The target is integration host factor subunit beta.

Target sequence: MTKAELISEVARKTGLPRKDVGLVINAVLEALKEAFFRKERVELRGFGVFMTKTRKPRVGRNPRTKEEVRIPSRTVVVFKPSKVIKENL

Starting binder: SDEFEEFKKAYEELLDRLRELLEKSGGGNRKLIIALIATLEVLFEYGKKEFEKRKNKGDDDDDEDEREKILEFLAALFAAIAIAAEKILKSG

A model of the two together, with the target as the first chain:
Amino acid sequence: MTKAELISEVARKTGLPRKDVGLVINAVLEALKEAFFRKERVELRGFGVFMTKTRKPRVGRNPRTKEEVRIPSRTVVVFKPSKVIKENL
Amino acid sequence: SDEFEEFKKAYEELLDRLRELLEKSGGGNRKLIIALIATLEVLFEYGKKEFEKRKNKGDDDDDEDEREKILEFLAALFAAIAIAAEKILKSG
């Protein structure tokens, strides 16, 4: 998928001008670079926290072939939503 | 056990929070949030399709490596969407 295809699909889906969609997509792509570089906790007030986890390398098994497969270290994102406590009045 | 289910949960939570942000937003911020939600949806559906293609064919190590790269992309995507949303809040 190219950037132009992404702009076209989002513009079609939203009805927004391609120029406005392009600005948002550029911002997302710049943030994508930041996310790869930093791999850090991101907090949104009222939303929760996005954190990265690095999983250890391990040896797994291909369920189809039963061969041992080396599973490299990988990074995942975990979203932890803010708790909302509702009190009865 | 299904690694993709963790990412699907994170995706749905992120969408819910963005929709709440949209409900509270006004003026120009609404357009930005609408486009941000759509960008997340388009890219997640793309990653889901690519992941499912390799799962359905999953009979060699190259497919497993490609599936892991897709999951890494989705992790970065969620963080990027959160960063972009935060910047919109600071601007509004």
């Amino acid at each position: 998928m190219t950037k132009a295809e992404l702009i076209s699909e989002v513009a079609r889906k939203t009805g927004l001008p391609r120029k406005d969609v392009g600005l948002v997509i550029n911002a997302v792509l710049e943030a994508l670079k930041e996310a790869f570089f930093r791999k850090e906790r991101v907090e949104l007030r009222g939303f929760g926290v996005f954190m990265t986890k690095t999983r250890k390398p391990r040896v797994g098994r291909n369920p189809r072939t039963k061969e041992e497969v080396r599973i490299p270290s990988r990074t995942v994102v975990v979203f932890k939503p803010s708790k909302v406590i509702k009190e009865n009045l | 056990s299904d690694e993709f289910e963790e990412f699907k949960k994170a995706y749905e939570e992120l969408l819910d929070r963005l929709r709440e942000l949209l409900e509270k937003s006004g003026g120009g911020n609404r357009k930005l949030i609408i486009a941000l939600i759509a960008t997340l949806e388009v890219l997640f559906e793309y990653g889901k399709k690519e992941f499912e293609k390799r799962k359905n064919k999953g009979d060699d190590d190259d497919d497993e490596d490609e599936r892991e790269k897709i999951l890494e992309f989705l992790a970065a995507l969620f963080a990027a969407i959160a960063i972009a949303a935060e910047k919109i809040l600071k601007s509004g």

All structures here are computed, and every statement about binding rests on their modelled interfaces rather than on measurement.

We begin with A10R/L14F/V42A/L77A in the binder. This variant is predicted to bind much more weakly, and it finds no reliable placement on the target. In the starting design, our baseline, V42 of the second helix rests against the target's M1, L6, E9 and V10, while the other mutated residues only graze the target. Alanine would fill less of that largely nonpolar patch, but any of the four mutations could be responsible.

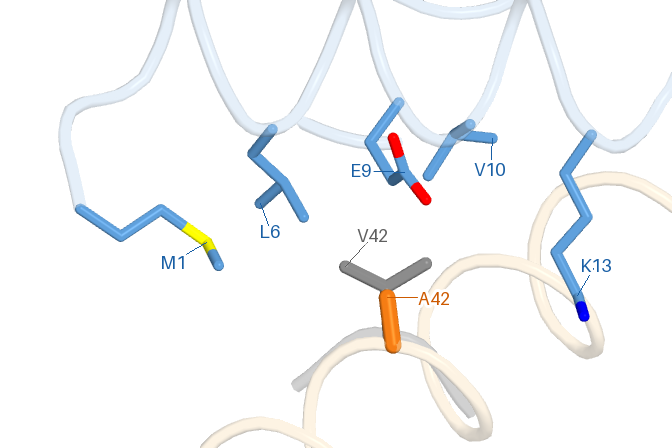
V42A overlaid on the earlier pose near target M1, L6, E9 and V10, with the old side chain gray, the new one orange and target residues blue. Each close-up shows one of several predicted models, with close polar atoms joined by dashes; a bond that most other predictions lack is treated as absent in the text.

Next comes K31H/A80I, and the predicted effect is strongly negative, again without a trustworthy complex. In the baseline, binder K31 lies against target L16, and A80 of the third helix sits against target A31 and L32. A branched isoleucine may be too bulky there, although we cannot separate its effect from the histidine's.

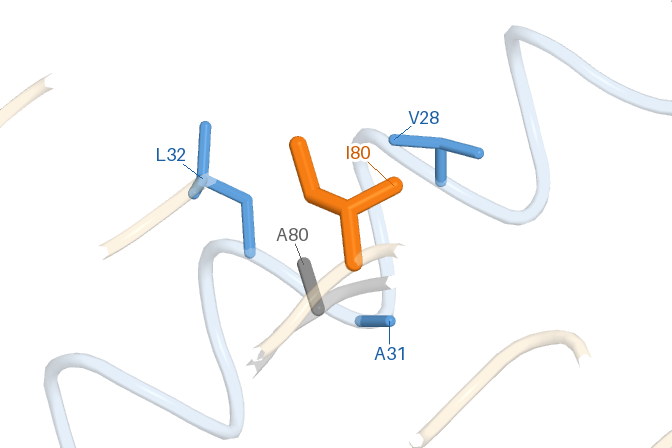
A80I overlaid on the earlier pose, with target V28, A31 and L32.

With D2N/E72I, the binder is predicted to bind more weakly. Position 2 stays clear of the target, and position 72 only brushes target R74 and T75, before and after. The isoleucine thus gives up a negative charge near an arginine without finding new packing. Elsewhere, binder T39 loses target V28.

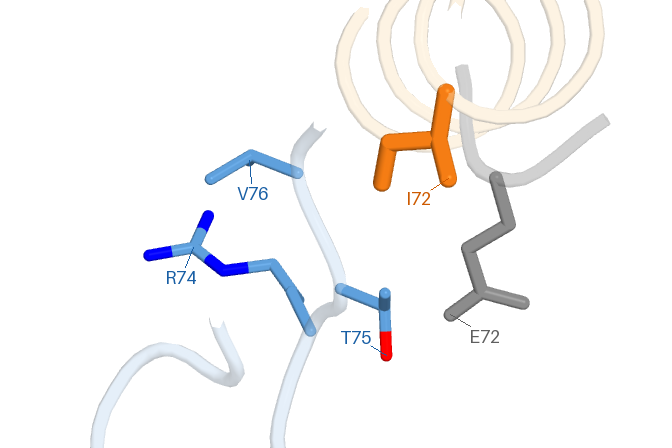
E72I with target R74, T75 and V76.

E41D/G58S/A79H/A82S is predicted to bind far more weakly, leaving no dependable pose to inspect. In the baseline, binder E41 forms a salt bridge with target K13, A82 nestles against target L44 and F50, A79 grazes target A35, and G58 lies in a loop off the interface. Shortening the acid could strain the bridge, and larger, more polar residues may fit poorly at 79 and 82, but these possibilities remain entangled.

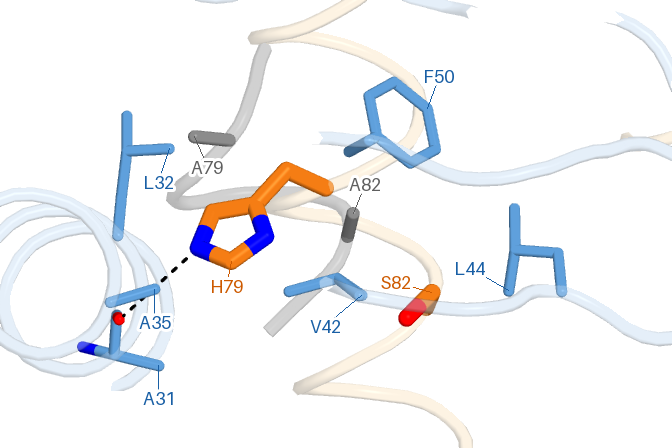
A79H/A82S with target A35, L44, F50 and their neighbors.

For E6K/E68D, predicted binding is essentially unchanged. Binder position 6 makes no lasting contact in either form. The shorter aspartate at 68 keeps the salt bridge to target R74 and adds one to R55. Meanwhile binder F78 gains target F50, but A82 loses it and E86 loses target L44, so gains and losses may cancel.

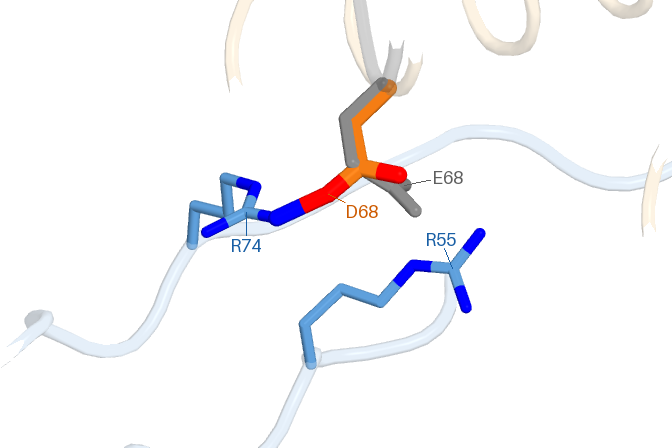
E68D with target R55 and R74, the old binder overlaid on the new pose.

L21I/E41Q also has a neutral predicted effect. Isoleucine at 21 keeps leucine's hydrophobic contact with target F47. Glutamine at 41 gives up the salt bridge and hardly reaches target K13, and binder V42 loses target M1. The bridge to K13 therefore appears dispensable in this setting.

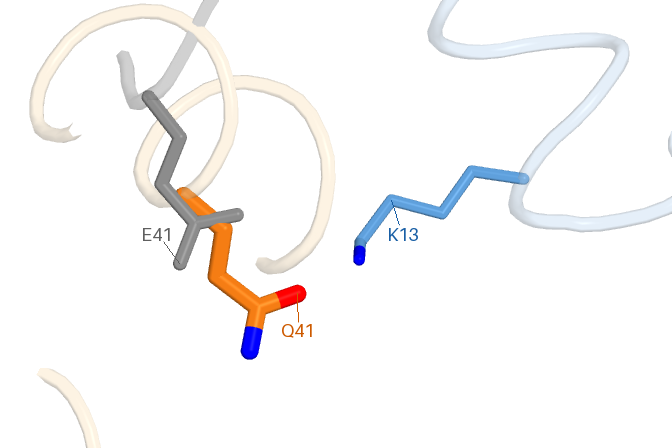
E41Q beside target K13.

Now take L36K/E41Q/I83V/A84S. Its predicted effect is strongly negative, and no convincing complex forms. We have just seen E41Q tolerated, which points toward the other mutations. Binder L36 lies against target V24, I83 meets target A31, and A84 skims target V28 and A31. A charge at 36, a shorter side chain at 83 or a hydroxyl at 84 could each disturb this nonpolar face.

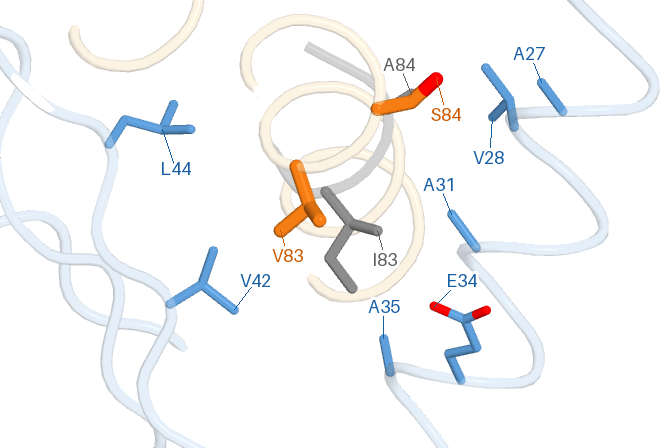
I83V/A84S overlaid on the earlier pose, with target V28, A31 and surrounding residues.

L21I/A84K is predicted to bind much more weakly, with its placement uncertain. Since L21I was tolerated alongside E41Q, the lysine is the likelier cause. It puts a long, positively charged side chain where alanine only skimmed target V28 and A31, and that particular side chain may be hard to accommodate.

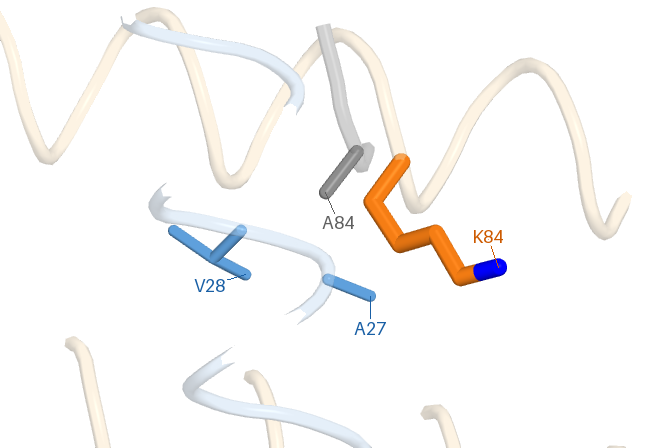
A84K with target A27 and V28.

V42E, on its own, has a large negative predicted effect and leaves the binder without a credible pose. Valine sat among target M1, L6, E9 and V10. Glutamate would push a charge against those hydrophobic side chains and next to the like charge of E9, which plausibly explains the loss.

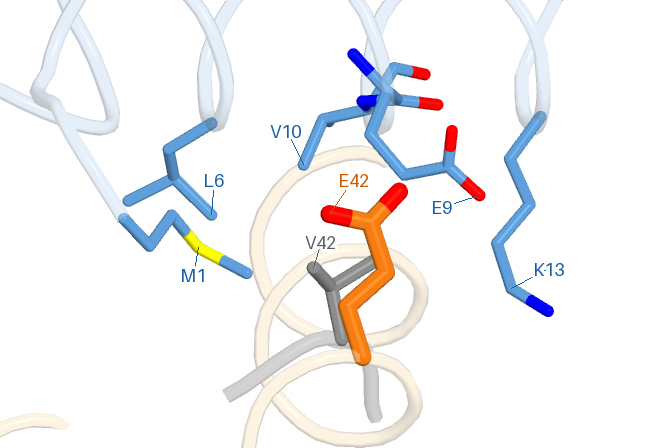
V42E overlaid on the earlier pose, with target M1, L6, E9, V10 and K13.

E72I/A76L/I83M/A84V is predicted to bind more tightly, and it becomes the baseline. All four mutations lie in the third helix. I72 now settles against target T75, and L76 adds target A35 to the existing contact with F36. M83 reaches beyond target A31 to E34 and L44, while V84 turns a glancing contact into packing against target A27 and V28. Binder F78 also gains target F50. Fuller hydrophobic coverage probably helps, but no single mutation can take the credit, and E72I was part of a weaker prediction earlier.

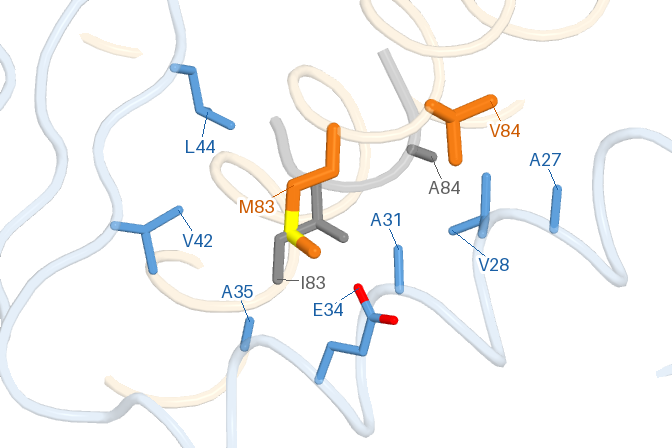
I83M/A84V with target A27, V28, A31, E34 and L44.

On this baseline, A82N/V84E makes little predicted difference. Asparagine at 82 loses alanine's contacts with target L44 and F47, while glutamate at 84 still lies against target A27 and V28, so that position does not exclude every charge. The binder repositions: its F7 and A10 gain target F47 and L44, and its R17 approaches the like-charged target R45. In exchange, binder A75, L76 and F78 lose target V77, A35 and F50, respectively. We keep the baseline.

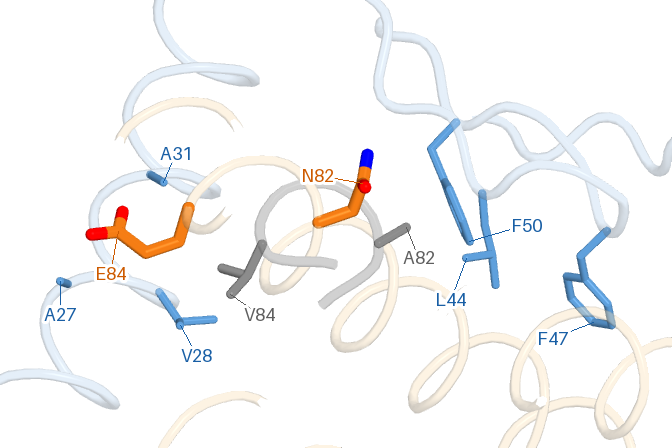
V84E/A82N with target A27, V28, L44 and F47.

For F7K/L21A/I34L/A75V, the predicted effect is heavily negative. Lysine at 7 loses the phenylalanine's contact with target V77, and leucine at 34 only brushes target T14, where isoleucine fitted closely. Position 21 is off the interface before and after. V75 adds target F50 to its contact with V77, apparently too little to offset the lost packing.

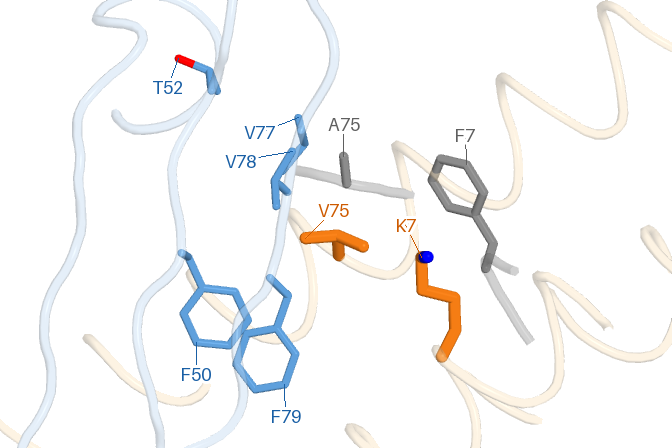
A75V/F7K with target F50, V77 and F79.

The single mutation A80G is predicted to bind more tightly and is carried forward. Alanine pressed against target A31 and L32, whereas glycine only skims target V28 and L32. The binder settles differently, with F7 meeting target F47, A10 meeting target L44, and E13 forming a salt bridge to target R45. Binder V42, A75 and L76 let go of target M1, V77 and A35, respectively. Removing the methyl group may make room for a better overall fit, which would also agree with the weak prediction for the variant containing A80I.

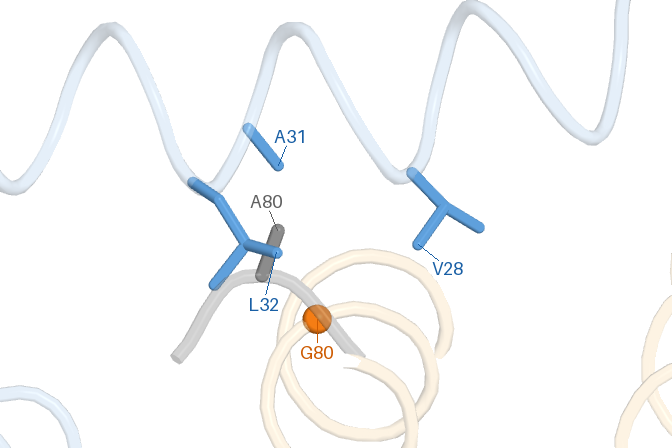
A80G with target V28, A31 and L32.

D2N/G92Q has a positive predicted effect and gives us a new baseline. Both positions lie at the ends of the binder, and neither keeps any contact with the target before or after. The contacts do not explain this gain.

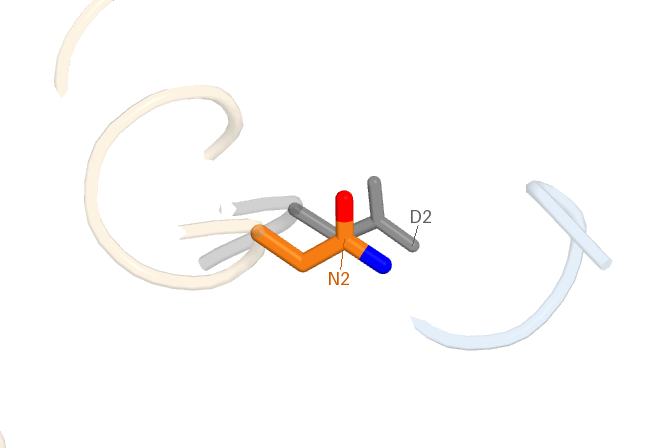
D2N, with no target residue close enough to draw.

With A85G, predicted binding holds steady. This third-helix position is off the interface as either residue. Binder V84 picks up target A27 while binder L32 loses target V24, so this glycine brings no evident advantage and is not kept.

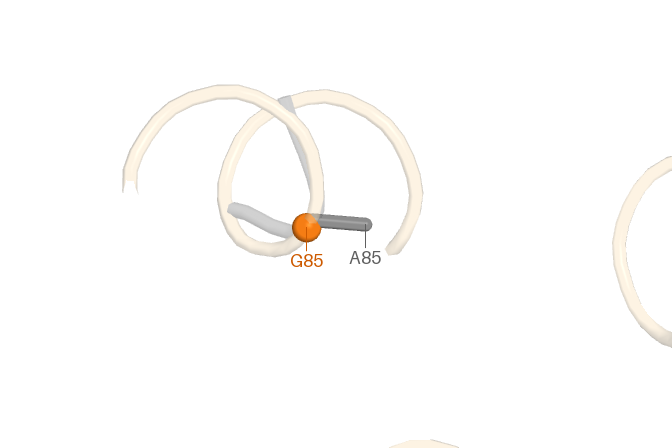
A85G, with no target residue near enough to show.

F7S/E13W/L14F/L77S is predicted to bind far more weakly. Serine at 7 loses target F47, and tryptophan at 13 loses the salt bridge to target R45. The light contacts of binder L14 with target L44, and of binder L77 with target V28, L29 and L32, vanish too. The binder moves and finds other contacts, including A79 with target F50, but its A10, L32 and E41 lose packing against target L44, V24 and K13. Dislodging the first helix may account for much of this, though no mutation is isolated.

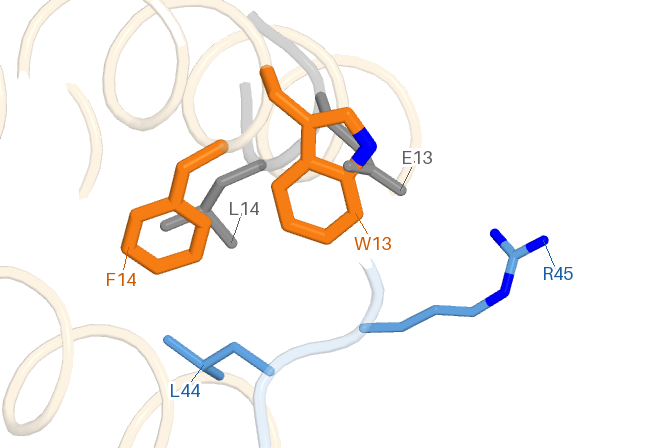
E13W/L14F with target L44 and R45.

The predicted effect of E6L/L71Q is negligible. In the current pose, binder E6 lies against target F47 and I85, and leucine keeps only I85. Glutamine at 71 makes fuller contact with target F47 than leucine did. That ring seems to trade one partner for another, and the baseline stands.

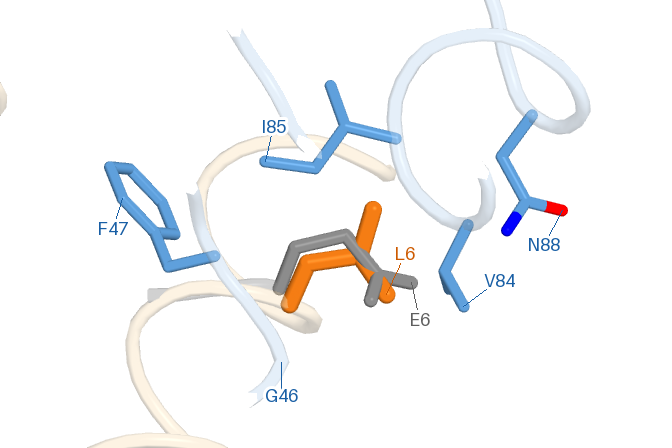
E6L with target F47, I85 and neighboring residues.

V42K is predicted to bind much more weakly, and no reliable pose emerges. Valine was seated against target L6, E9 and V10. Lysine could in principle pair with E9, yet it fares as poorly as glutamate did. This suggests that the site needs a compact hydrophobic side chain, and that neither charge can substitute.

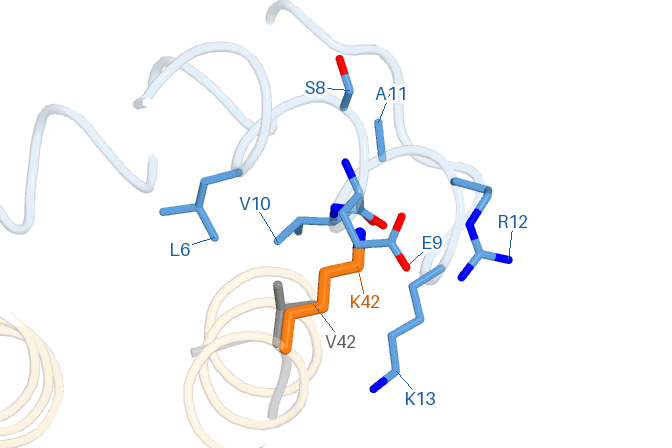
V42K overlaid on the earlier pose, with target L6, E9, V10 and K13.

E3M leaves predicted binding about where it was. Methionine lies against target F47, which glutamate only grazed. Binder V84 gains target A27, and binder L32 loses target V24. The added hydrophobic contact brings no clear net benefit, so the mutation is not kept.

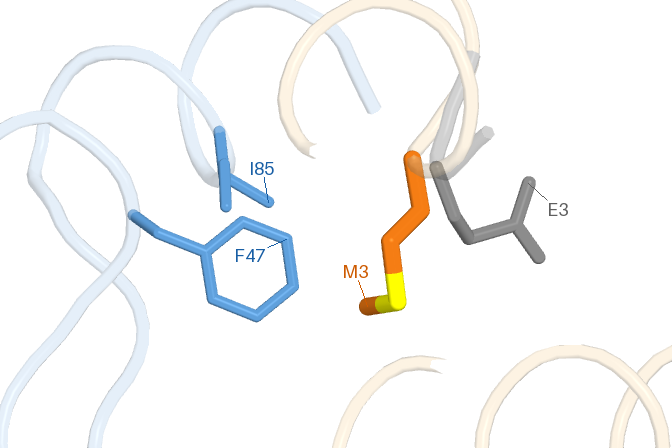
E3M with target F47 and I85.

The best design overall carries D2N/E72I/A76L/A80G/I83M/A84V/G92Q. It is predicted to bind much more tightly than the starting binder, with a confidently modelled interface.

Final binder: SNEFEEFKKAYEELLDRLRELLEKSGGGNRKLIIALIATLEVLFEYGKKEFEKRKNKGDDDDDEDEREKILIFLALLFAGIAMVAEKILKSQ

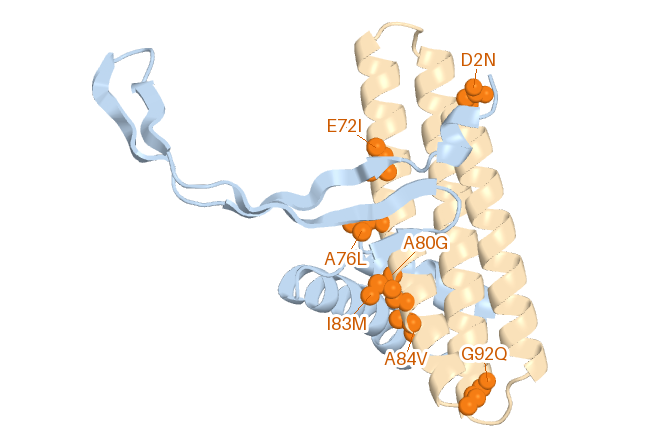
The final complex, with the target pale blue, the binder pale orange and side chains that differ from the start as orange spheres.

So what does this target want? The predictions favor broad hydrophobic coverage with side chains of the right size. On the binder's second helix, the clearest preference is for a compact nonpolar residue at 42, valine here, against target L6, E9 and V10. Nearby, binder L32, A35 and L36 cover target V24, and I34 meets target T14.

On the third helix, the predictions favor larger nonpolar residues as a group. In the final pose, I72 meets target F50 and F79, L76 meets target L32, F36 and F50, M83 meets target A31 and V42, and V84 meets target V28. Among them, position 80 does best as glycine. On the first helix, they favor keeping F7 against target F47 and E13 paired with target R45, though both were only changed along with other residues.

The predictions argue against either charge at 42 and, less directly, against bulk at 80, lysine at 84 and polar replacements for F7 or L36. Extra salt bridges and added contact with target F47 bring no predicted gain in the variants where other contacts slip away.